# Shaping a minibinder against a histidine-containing phosphotransfer protein

A lone tryptophan marks the largely helical site on this target, a histidine-containing phosphotransfer protein from Asteroideae. Around it lie a tyrosine, aliphatic side chains and many lysines and arginines. The starting binder, 79 residues long, met this surface with its second and third helices. Every structure and binding effect described here was computed, and none was measured.

Target: MCSDVDDVFYGYHSPRSKCSAVQLAEMIKSFCVEVEREISELEGYSKLPNIDFAMTSKLARSIKARSILIGAKNVRGSCVYVIEACLVSDEETLSYAVLGLRNGFKRTKMRFETYLELWNRIAEKEKQLGEAKK

Starting binder: MSESIKELFEEVEELLEEIEESDDAEEKIDLIDEINTILSKLLDKAAEEGDEEAFKRIFEIFFRVSERLQKLMKEMNNQ

Modelled complex:
């Protein structure tokens, strides 16, 4: 990935710093896409007439692991509450915990989207400047 | 460089200094989020004014801050 970074940059910054920004953007995109998918599945299992506590807990553990890797502390903490509710098979507590997980992820996603939007604008502007010079 | 652009860069520099004085990773991340919000405003103003020097500085700060954020995420993961 880093070795494939386009050299059309106008010389405003080091290749290493650009490589780090690309890697971070990819990590954030992957996190947001995968966690959204897993939360949606988790919500489905937690709302069944016969709640599937085992699958709900399994998905929460997966989301927790992803959250640890990217430092999303609020999402990680929300996953713990879901897991604990599943351990004691408490439907009411689980309902609140799942809502908390969804809301915590929504806030974290909004913060990450600010970074992604800025990265995209900077990358597009650099491309435009490189093309204008040709 | 217009006075409004200069004032926004000064705000960014103050936030960068606050990051270096902080011992709290979550506080540093919040400061980085604030810097990125200001950089977005700076991009808008630099485009409106055609200020190429401001663009160069915005790019430099963004990539430096992105590298810092990635290091912070690794540090938090290694706790």
């Amino acid at each position: 990935m880093c070795s494939d970074v386009d050299d059309v940059f106008y010389g405003y910054h080091s290749p290493r710093s650009k490589c780090s920004a690309v890697q971070l953007a990819e990590m954030i995109k992957s996190f947001c896409v995968e966690v959204e998918r897993e939360i949606s599945e988790l919500e489905g299992y937690s709302k069944l007439p016969n709640i599937d506590f085992a699958m709900t807990s399994k998905l929460a553990r997966s989301i927790k692991a992803r959250s640890i890797l990217i430092g999303a502390k609020n999402v990680r903490g929300s996953c713990v509450y879901v897991i604990e509710a599943c351990l004691v098979s408490d439907e009411e507590t689980l309902s609140y915990a799942v809502l908390g997980l969804r809301n915590g992820f929504k806030r974290t996603k909004m913060r990450f989207e600010t970074y992604l939007e800025l990265w995209n604008r900077i990358a597009e502007k650099e491309k435009q400047l490189g093309e204008a010079k040709k | 460089m217009s006075e409004s652009i200069k004032e926004l860069f000064e705000e960014v520099e103050e936030l960068l200094e606050e990051i270096e004085e902080s011992d709290d990773a979550e506080e540093k991340i919040d400061l980085i989020d604030e810097i990125n919000t200001i950089l977005s405003k700076l991009l808008d103003k630099a485009a409106e004014e055609g200020d190429e020097e401001a663009f160069k500085r915005i790019f430099e700060i963004f990539f430096r801050v992105s590298e810092r954020l990635q290091k912070l995420m690794k540090e938090m993961n290694n706790q």

Each candidate carried edits to the template, meaning the best binder so far, and was compared with it.

## 1. L43F, F63V, S66V

Together, L43F, F63V and S66V were predicted to weaken binding severely, and no reliable pose emerged. In the template, L43 lay against target L118 and R121, F63 nestled among H13, K18, A21 and W119, and S66 hydrogen-bonded to Y115. Valine can supply neither a ring nor a hydroxyl, though no single edit could be blamed.

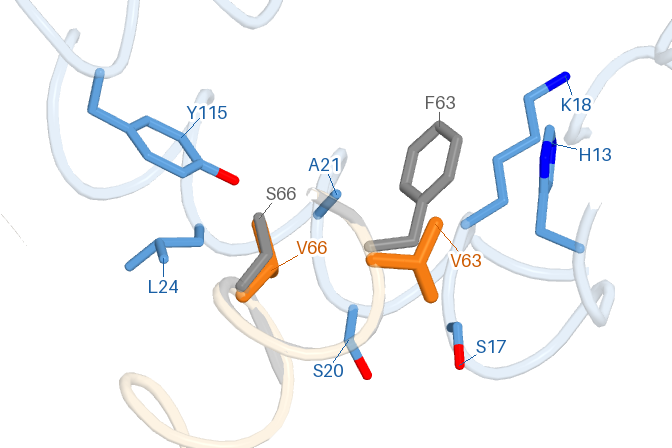
F63V and S66V laid onto the earlier pose near target H13, K18, A21 and Y115, with old side chains gray, new ones orange and target residues blue. Dashes in these pictures mark polar contacts in a single prediction; some don't hold up in repeat predictions, and the text doesn't count them.

## 2. E34D, F59A, N77A

The combination of E34D, F59A and N77A was predicted to strengthen binding, and it became the template. Position 34 had no steady contact either way, and A77 only grazed target L69, where asparagine had rested. Alanine at 59 gave up the ring's packing against target Y12, I122, K125 and L129, but binder L43 and F55 now reached I122. Removing bulk may have let these neighbours settle closer.

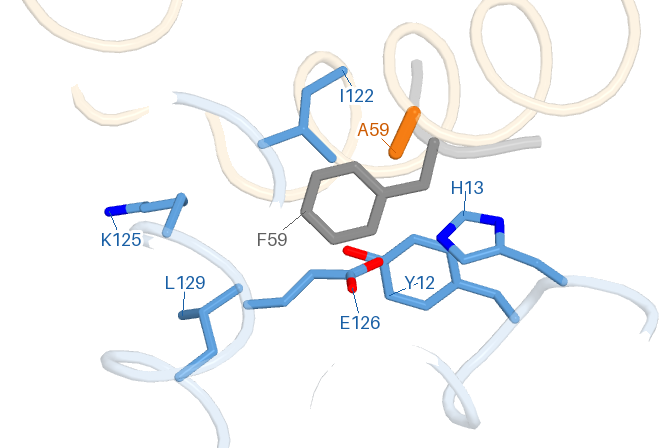
F59A beside target Y12, I122, K125 and L129.

## 3. E26V, F62Y, Q70M

Predicted binding weakened with E26V, F62Y and Q70M. Valine lost the salt bridge to target K73. Tyrosine kept the packing at 62 and added hydrogen bonds to target Y115, while methionine traded glutamine's hydrogen bonds for packing on Q23, L24 and M27. The lost charge pair or a crowded hydroxyl could have been the cost.

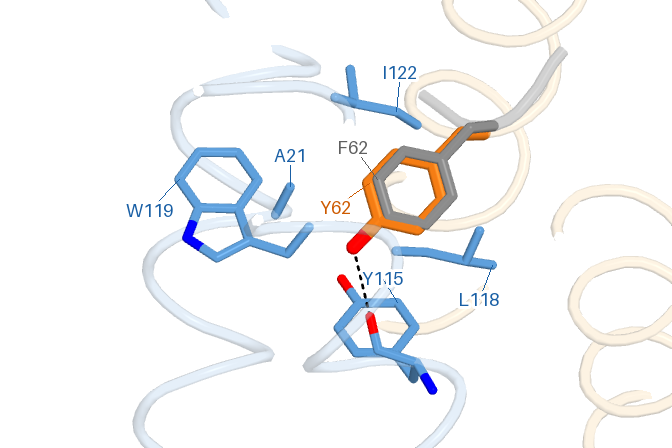
F62Y among target Y115, L118, W119 and I122.

## 4. Q70L

Q70L alone was predicted to strengthen binding and was carried forward. Glutamine had hydrogen-bonded to target S20 and Q23; leucine packed against both and reached M27. Elsewhere, binder E26 gained a salt bridge to target R76. Burying a greasy side chain here was probably worth more than hydrogen bonds that water could also provide.

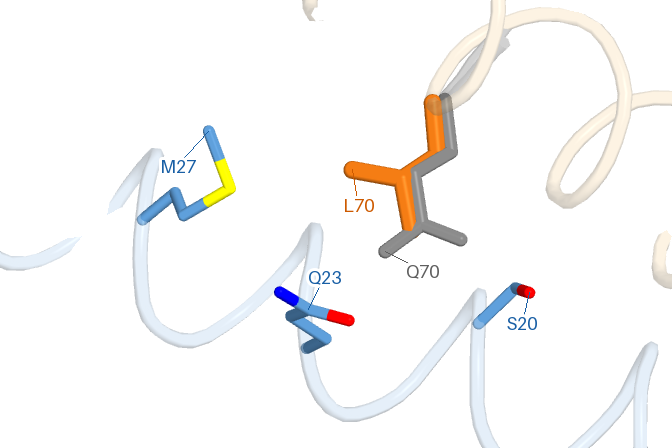
Q70L with target S20, Q23 and M27.

## 5. D33L

D33L left predicted binding about the same, so the template stayed. Leucine leaned on target R111, as aspartate had, and also touched F112, while binder D30 picked up a salt bridge to R111. The position seemed to accept either chemistry.

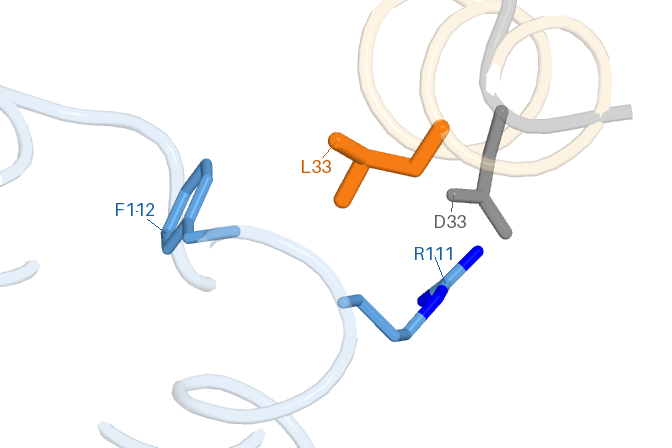
D33L next to target R111 and F112.

## 6. D44N, F63Y

Pairing D44N with F63Y was predicted to weaken binding drastically, leaving no trustworthy pose. Asparagine removed the charge that had paired with target R121. Tyrosine added a hydroxyl to a ring already enclosed by target H13, S17, K18, A21 and I122, perhaps with no room for it. Either edit could have been responsible.

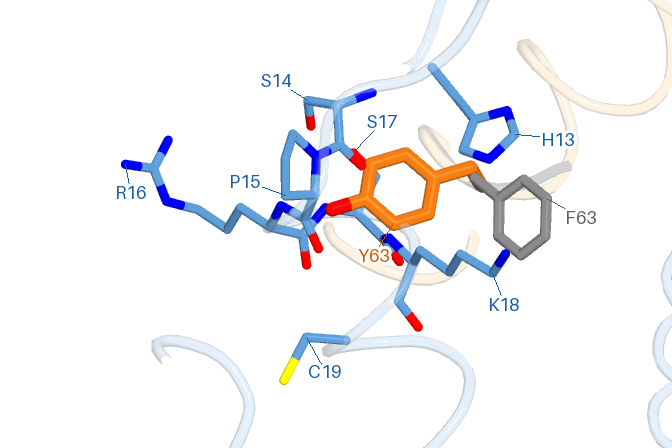
F63Y laid onto the earlier pose near target H13, S17 and K18.

## 7. D30A, S40D, F62W

With D30A, S40D and F62W, binding was predicted to weaken sharply, and the binder could not be placed with confidence. In the template, D30 paired with target K73, S40 hydrogen-bonded to R121, and F62 sat among Y115, L118, W119 and I122. The larger indole may not have fitted, although the other edits clouded that reading.

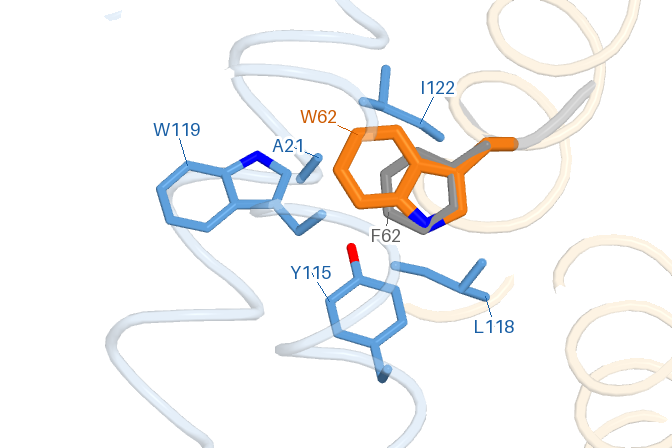
F62W laid onto the earlier pose among target Y115, L118, W119 and I122.

## 8. L39V, E60Q

L39V and E60Q made little difference to predicted binding and were not kept. Valine still reached target L118, as leucine had. Glutamine swapped packing on target Y12 for a hydrogen bond to its backbone, suggesting that the charge at 60 mattered little.

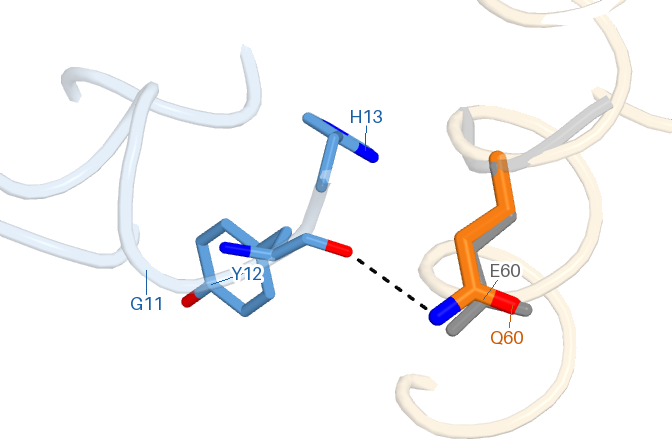
E60Q beside target G11, Y12 and H13.

## 9. F55N, E67M

The candidate with F55N and E67M was predicted to weaken binding. F55 had spanned target I122, K125, E126 and L129, whereas asparagine reached only K125. Methionine kept the packing along target R16, S17 and S20 but lost the hydrogen bond to S17. Both losses plausibly contributed.

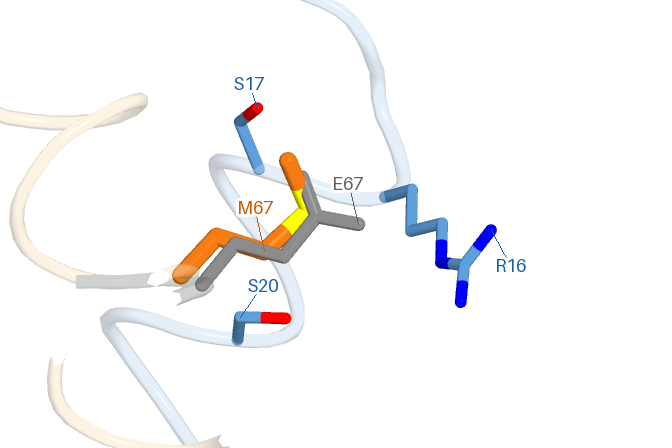
E67M along target R16, S17 and S20.

## 10. L70P

L70P was predicted to weaken binding. Proline abandoned target S20, Q23 and M27 and merely brushed L24. It also lacks the backbone hydrogen-bond donor that a helix needs, and local distortion might explain why binder S66 lost its bond to target Y115.

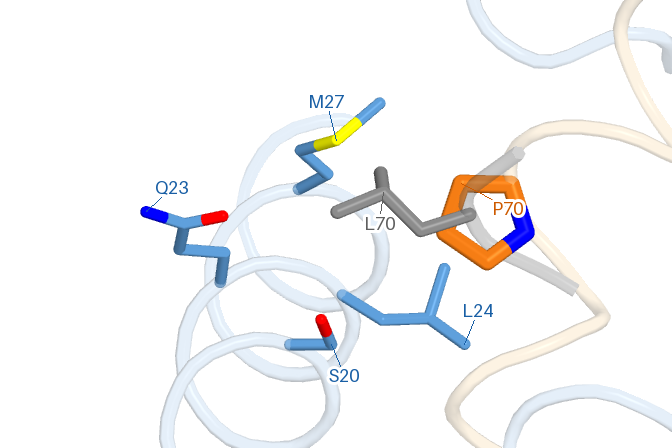
L70P near target S20, Q23, L24 and M27.

## 11. E52K

Predicted binding was essentially unchanged by E52K, which was set aside. Lysine rested on target L129 just as glutamate had. That contact presumably used the hydrocarbon stem of the side chain, making the charge at its tip unimportant.

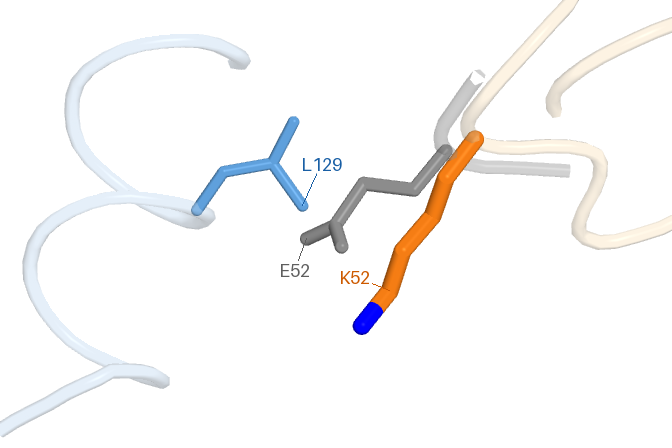
E52K against target L129.

## 12. E26D, E60D, F62M

E26D, E60D and F62M were predicted to weaken binding greatly. D26 kept the salt bridge to target R76, while the shorter D60 lost touch with Y12. Methionine at 62 met the same target residues as phenylalanine. These modest changes hardly explained so large a drop, though a flexible chain may fill that space less well than a flat ring.

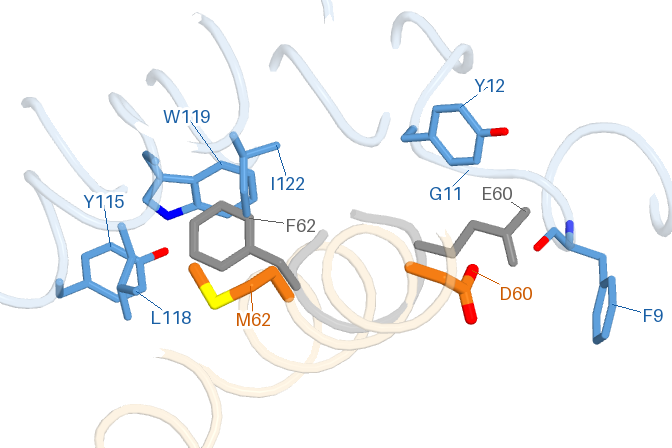
F62M and E60D with target Y12, Y115, L118, W119 and I122.

## 13. F62L

On its own, F62L was predicted to weaken binding dramatically. Leucine still touched target Y115, L118, W119 and I122, but binder F63 shifted toward W119 and away from K18, A21 and I122. The ring at 62 probably both filled its pocket and held its neighbour in position, so hydrophobicity alone was not enough.

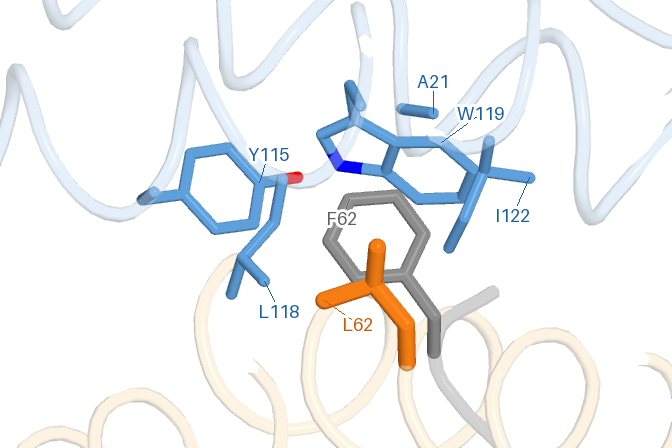
F62L among target Y115, L118, W119 and I122.

## 14. E26K, E52K, E60Q

Combining E26K, E52K and E60Q weakened predicted binding. K26 lost glutamate's contact with target K73 and its salt bridge to R76. K52 loosened from target L129, and Q60 moved from Y12 to H13. Since the latter two edits had appeared in neutral candidates, a positive charge at 26 facing basic residues was the likeliest cause.

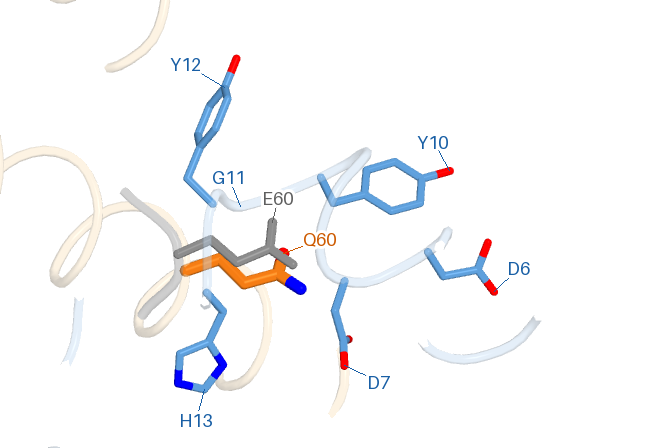
E60Q near target Y10, G11, Y12 and H13.

## 15. S66E, M73F

A large weakening of binding was predicted for S66E with M73F. Glutamate exchanged serine's hydrogen bond to target Y115 for one to the A21 backbone, and neighbouring binder E67 and L70 lost packing. Phenylalanine kept methionine's contacts with target L24 and I70 and added M27. A long, charged side chain wedged in at 66 looked the more likely problem.

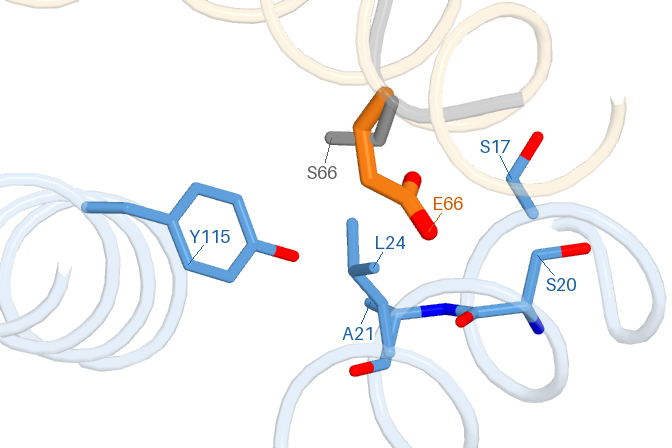
S66E among target S20, A21, L24 and Y115.

## 16. S40M, M73W

S40M with M73W was predicted to strengthen binding, and this candidate became the template. M40 replaced a hydrogen bond to target R121 with packing along E117, L118 and R121. W73 kept target L24 and I70, extended to M27, I28 and F112, and hydrogen-bonded to the I70 backbone. An indole suits a greasy hollow with a backbone acceptor at its edge, but neither edit was tested alone.

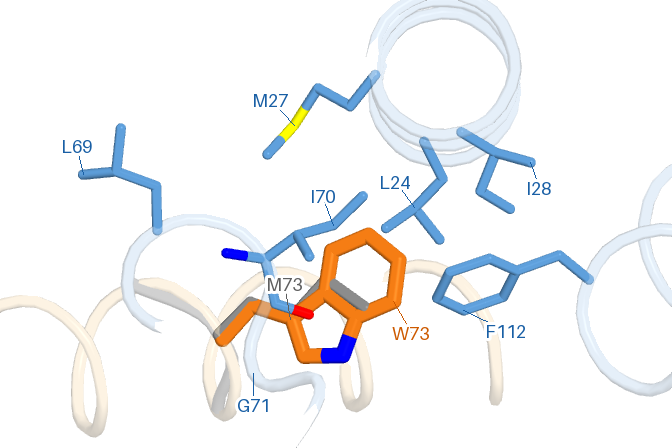
M73W among target L24, M27, I28, I70 and F112.

## 17. D30E, F55V

Binding was predicted to weaken with D30E and F55V. Despite keeping its charge, E30 lost the salt bridge to target K73. Valine at 55, like asparagine earlier, held only target K125 and let go of I122, E126 and L129, suggesting that reach mattered here.

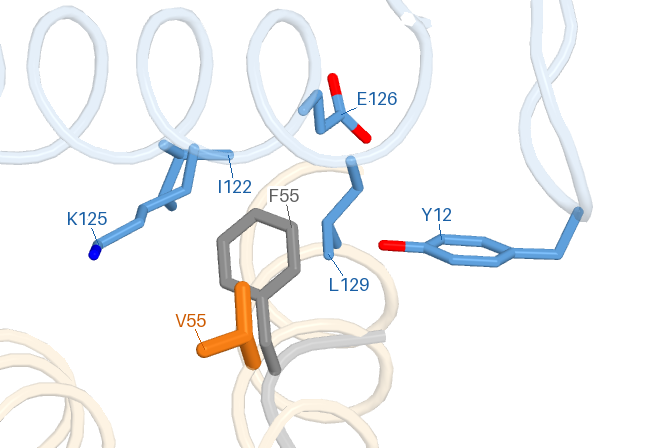
F55V near target I122, K125, E126 and L129.

## 18. F55A, F63V, E67Q

F55A, F63V and E67Q were predicted to weaken binding steeply. A55 retained only target K125, and V63 left the phenylalanine's pocket, touching F9 instead. Q67 lost the salt bridge to target R16 and the hydrogen bond to S17. Much of the third helix's grip seemed to go at once.

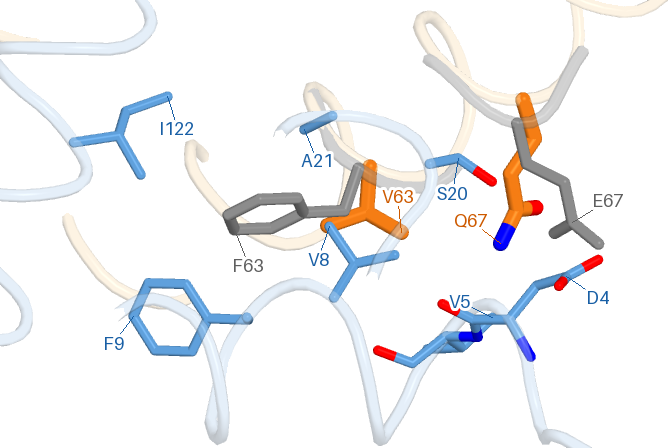
F63V and E67Q with target F9, S20, A21 and I122.

## What this target wants

The best design was candidate 16, carrying E34D, S40M, F59A, Q70L, M73W and N77A. It had a confidently modelled interface and was predicted to bind far more strongly than the starting binder.

Final binder: MSESIKELFEEVEELLEEIEESDDAEEKIDLIDDINTILMKLLDKAAEEGDEEAFKRIAEIFFRVSERLLKLWKEMANQ

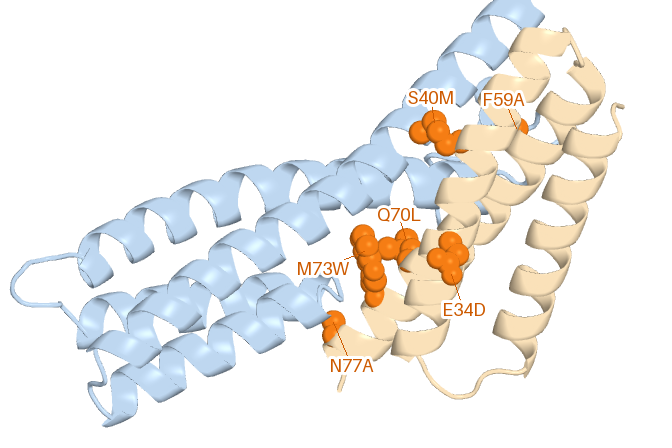
The final complex, with the target pale blue, the binder pale orange and side chains that differ from the start as orange spheres.

The predictions favored a row of hydrophobic side chains along the binder's third helix. The clearest evidence was for phenylalanine at 62, against target Y115, L118, W119 and I122, and for leucine at 70, beside S20 and Q23. Combined edits also supported phenylalanines at 55 and 63, a small residue at 59, serine at 66 bonded to target Y115, and tryptophan at 73 reaching toward F112, with methionine at 40 on the second helix.

Around this core, the models favored acids facing the target's bases: binder E26 and D30 toward K73, E26 also toward R76, D44 toward R121 and E67 toward R16. Binder positions 33, 39 and 52 tolerated the replacements tried, and 60 accepted glutamine. The changes to avoid, by these predictions, were replacing the phenylalanines at 55, 62 or 63 and putting proline at 70, and probably also crowding position 66 or removing the negative charge at 26.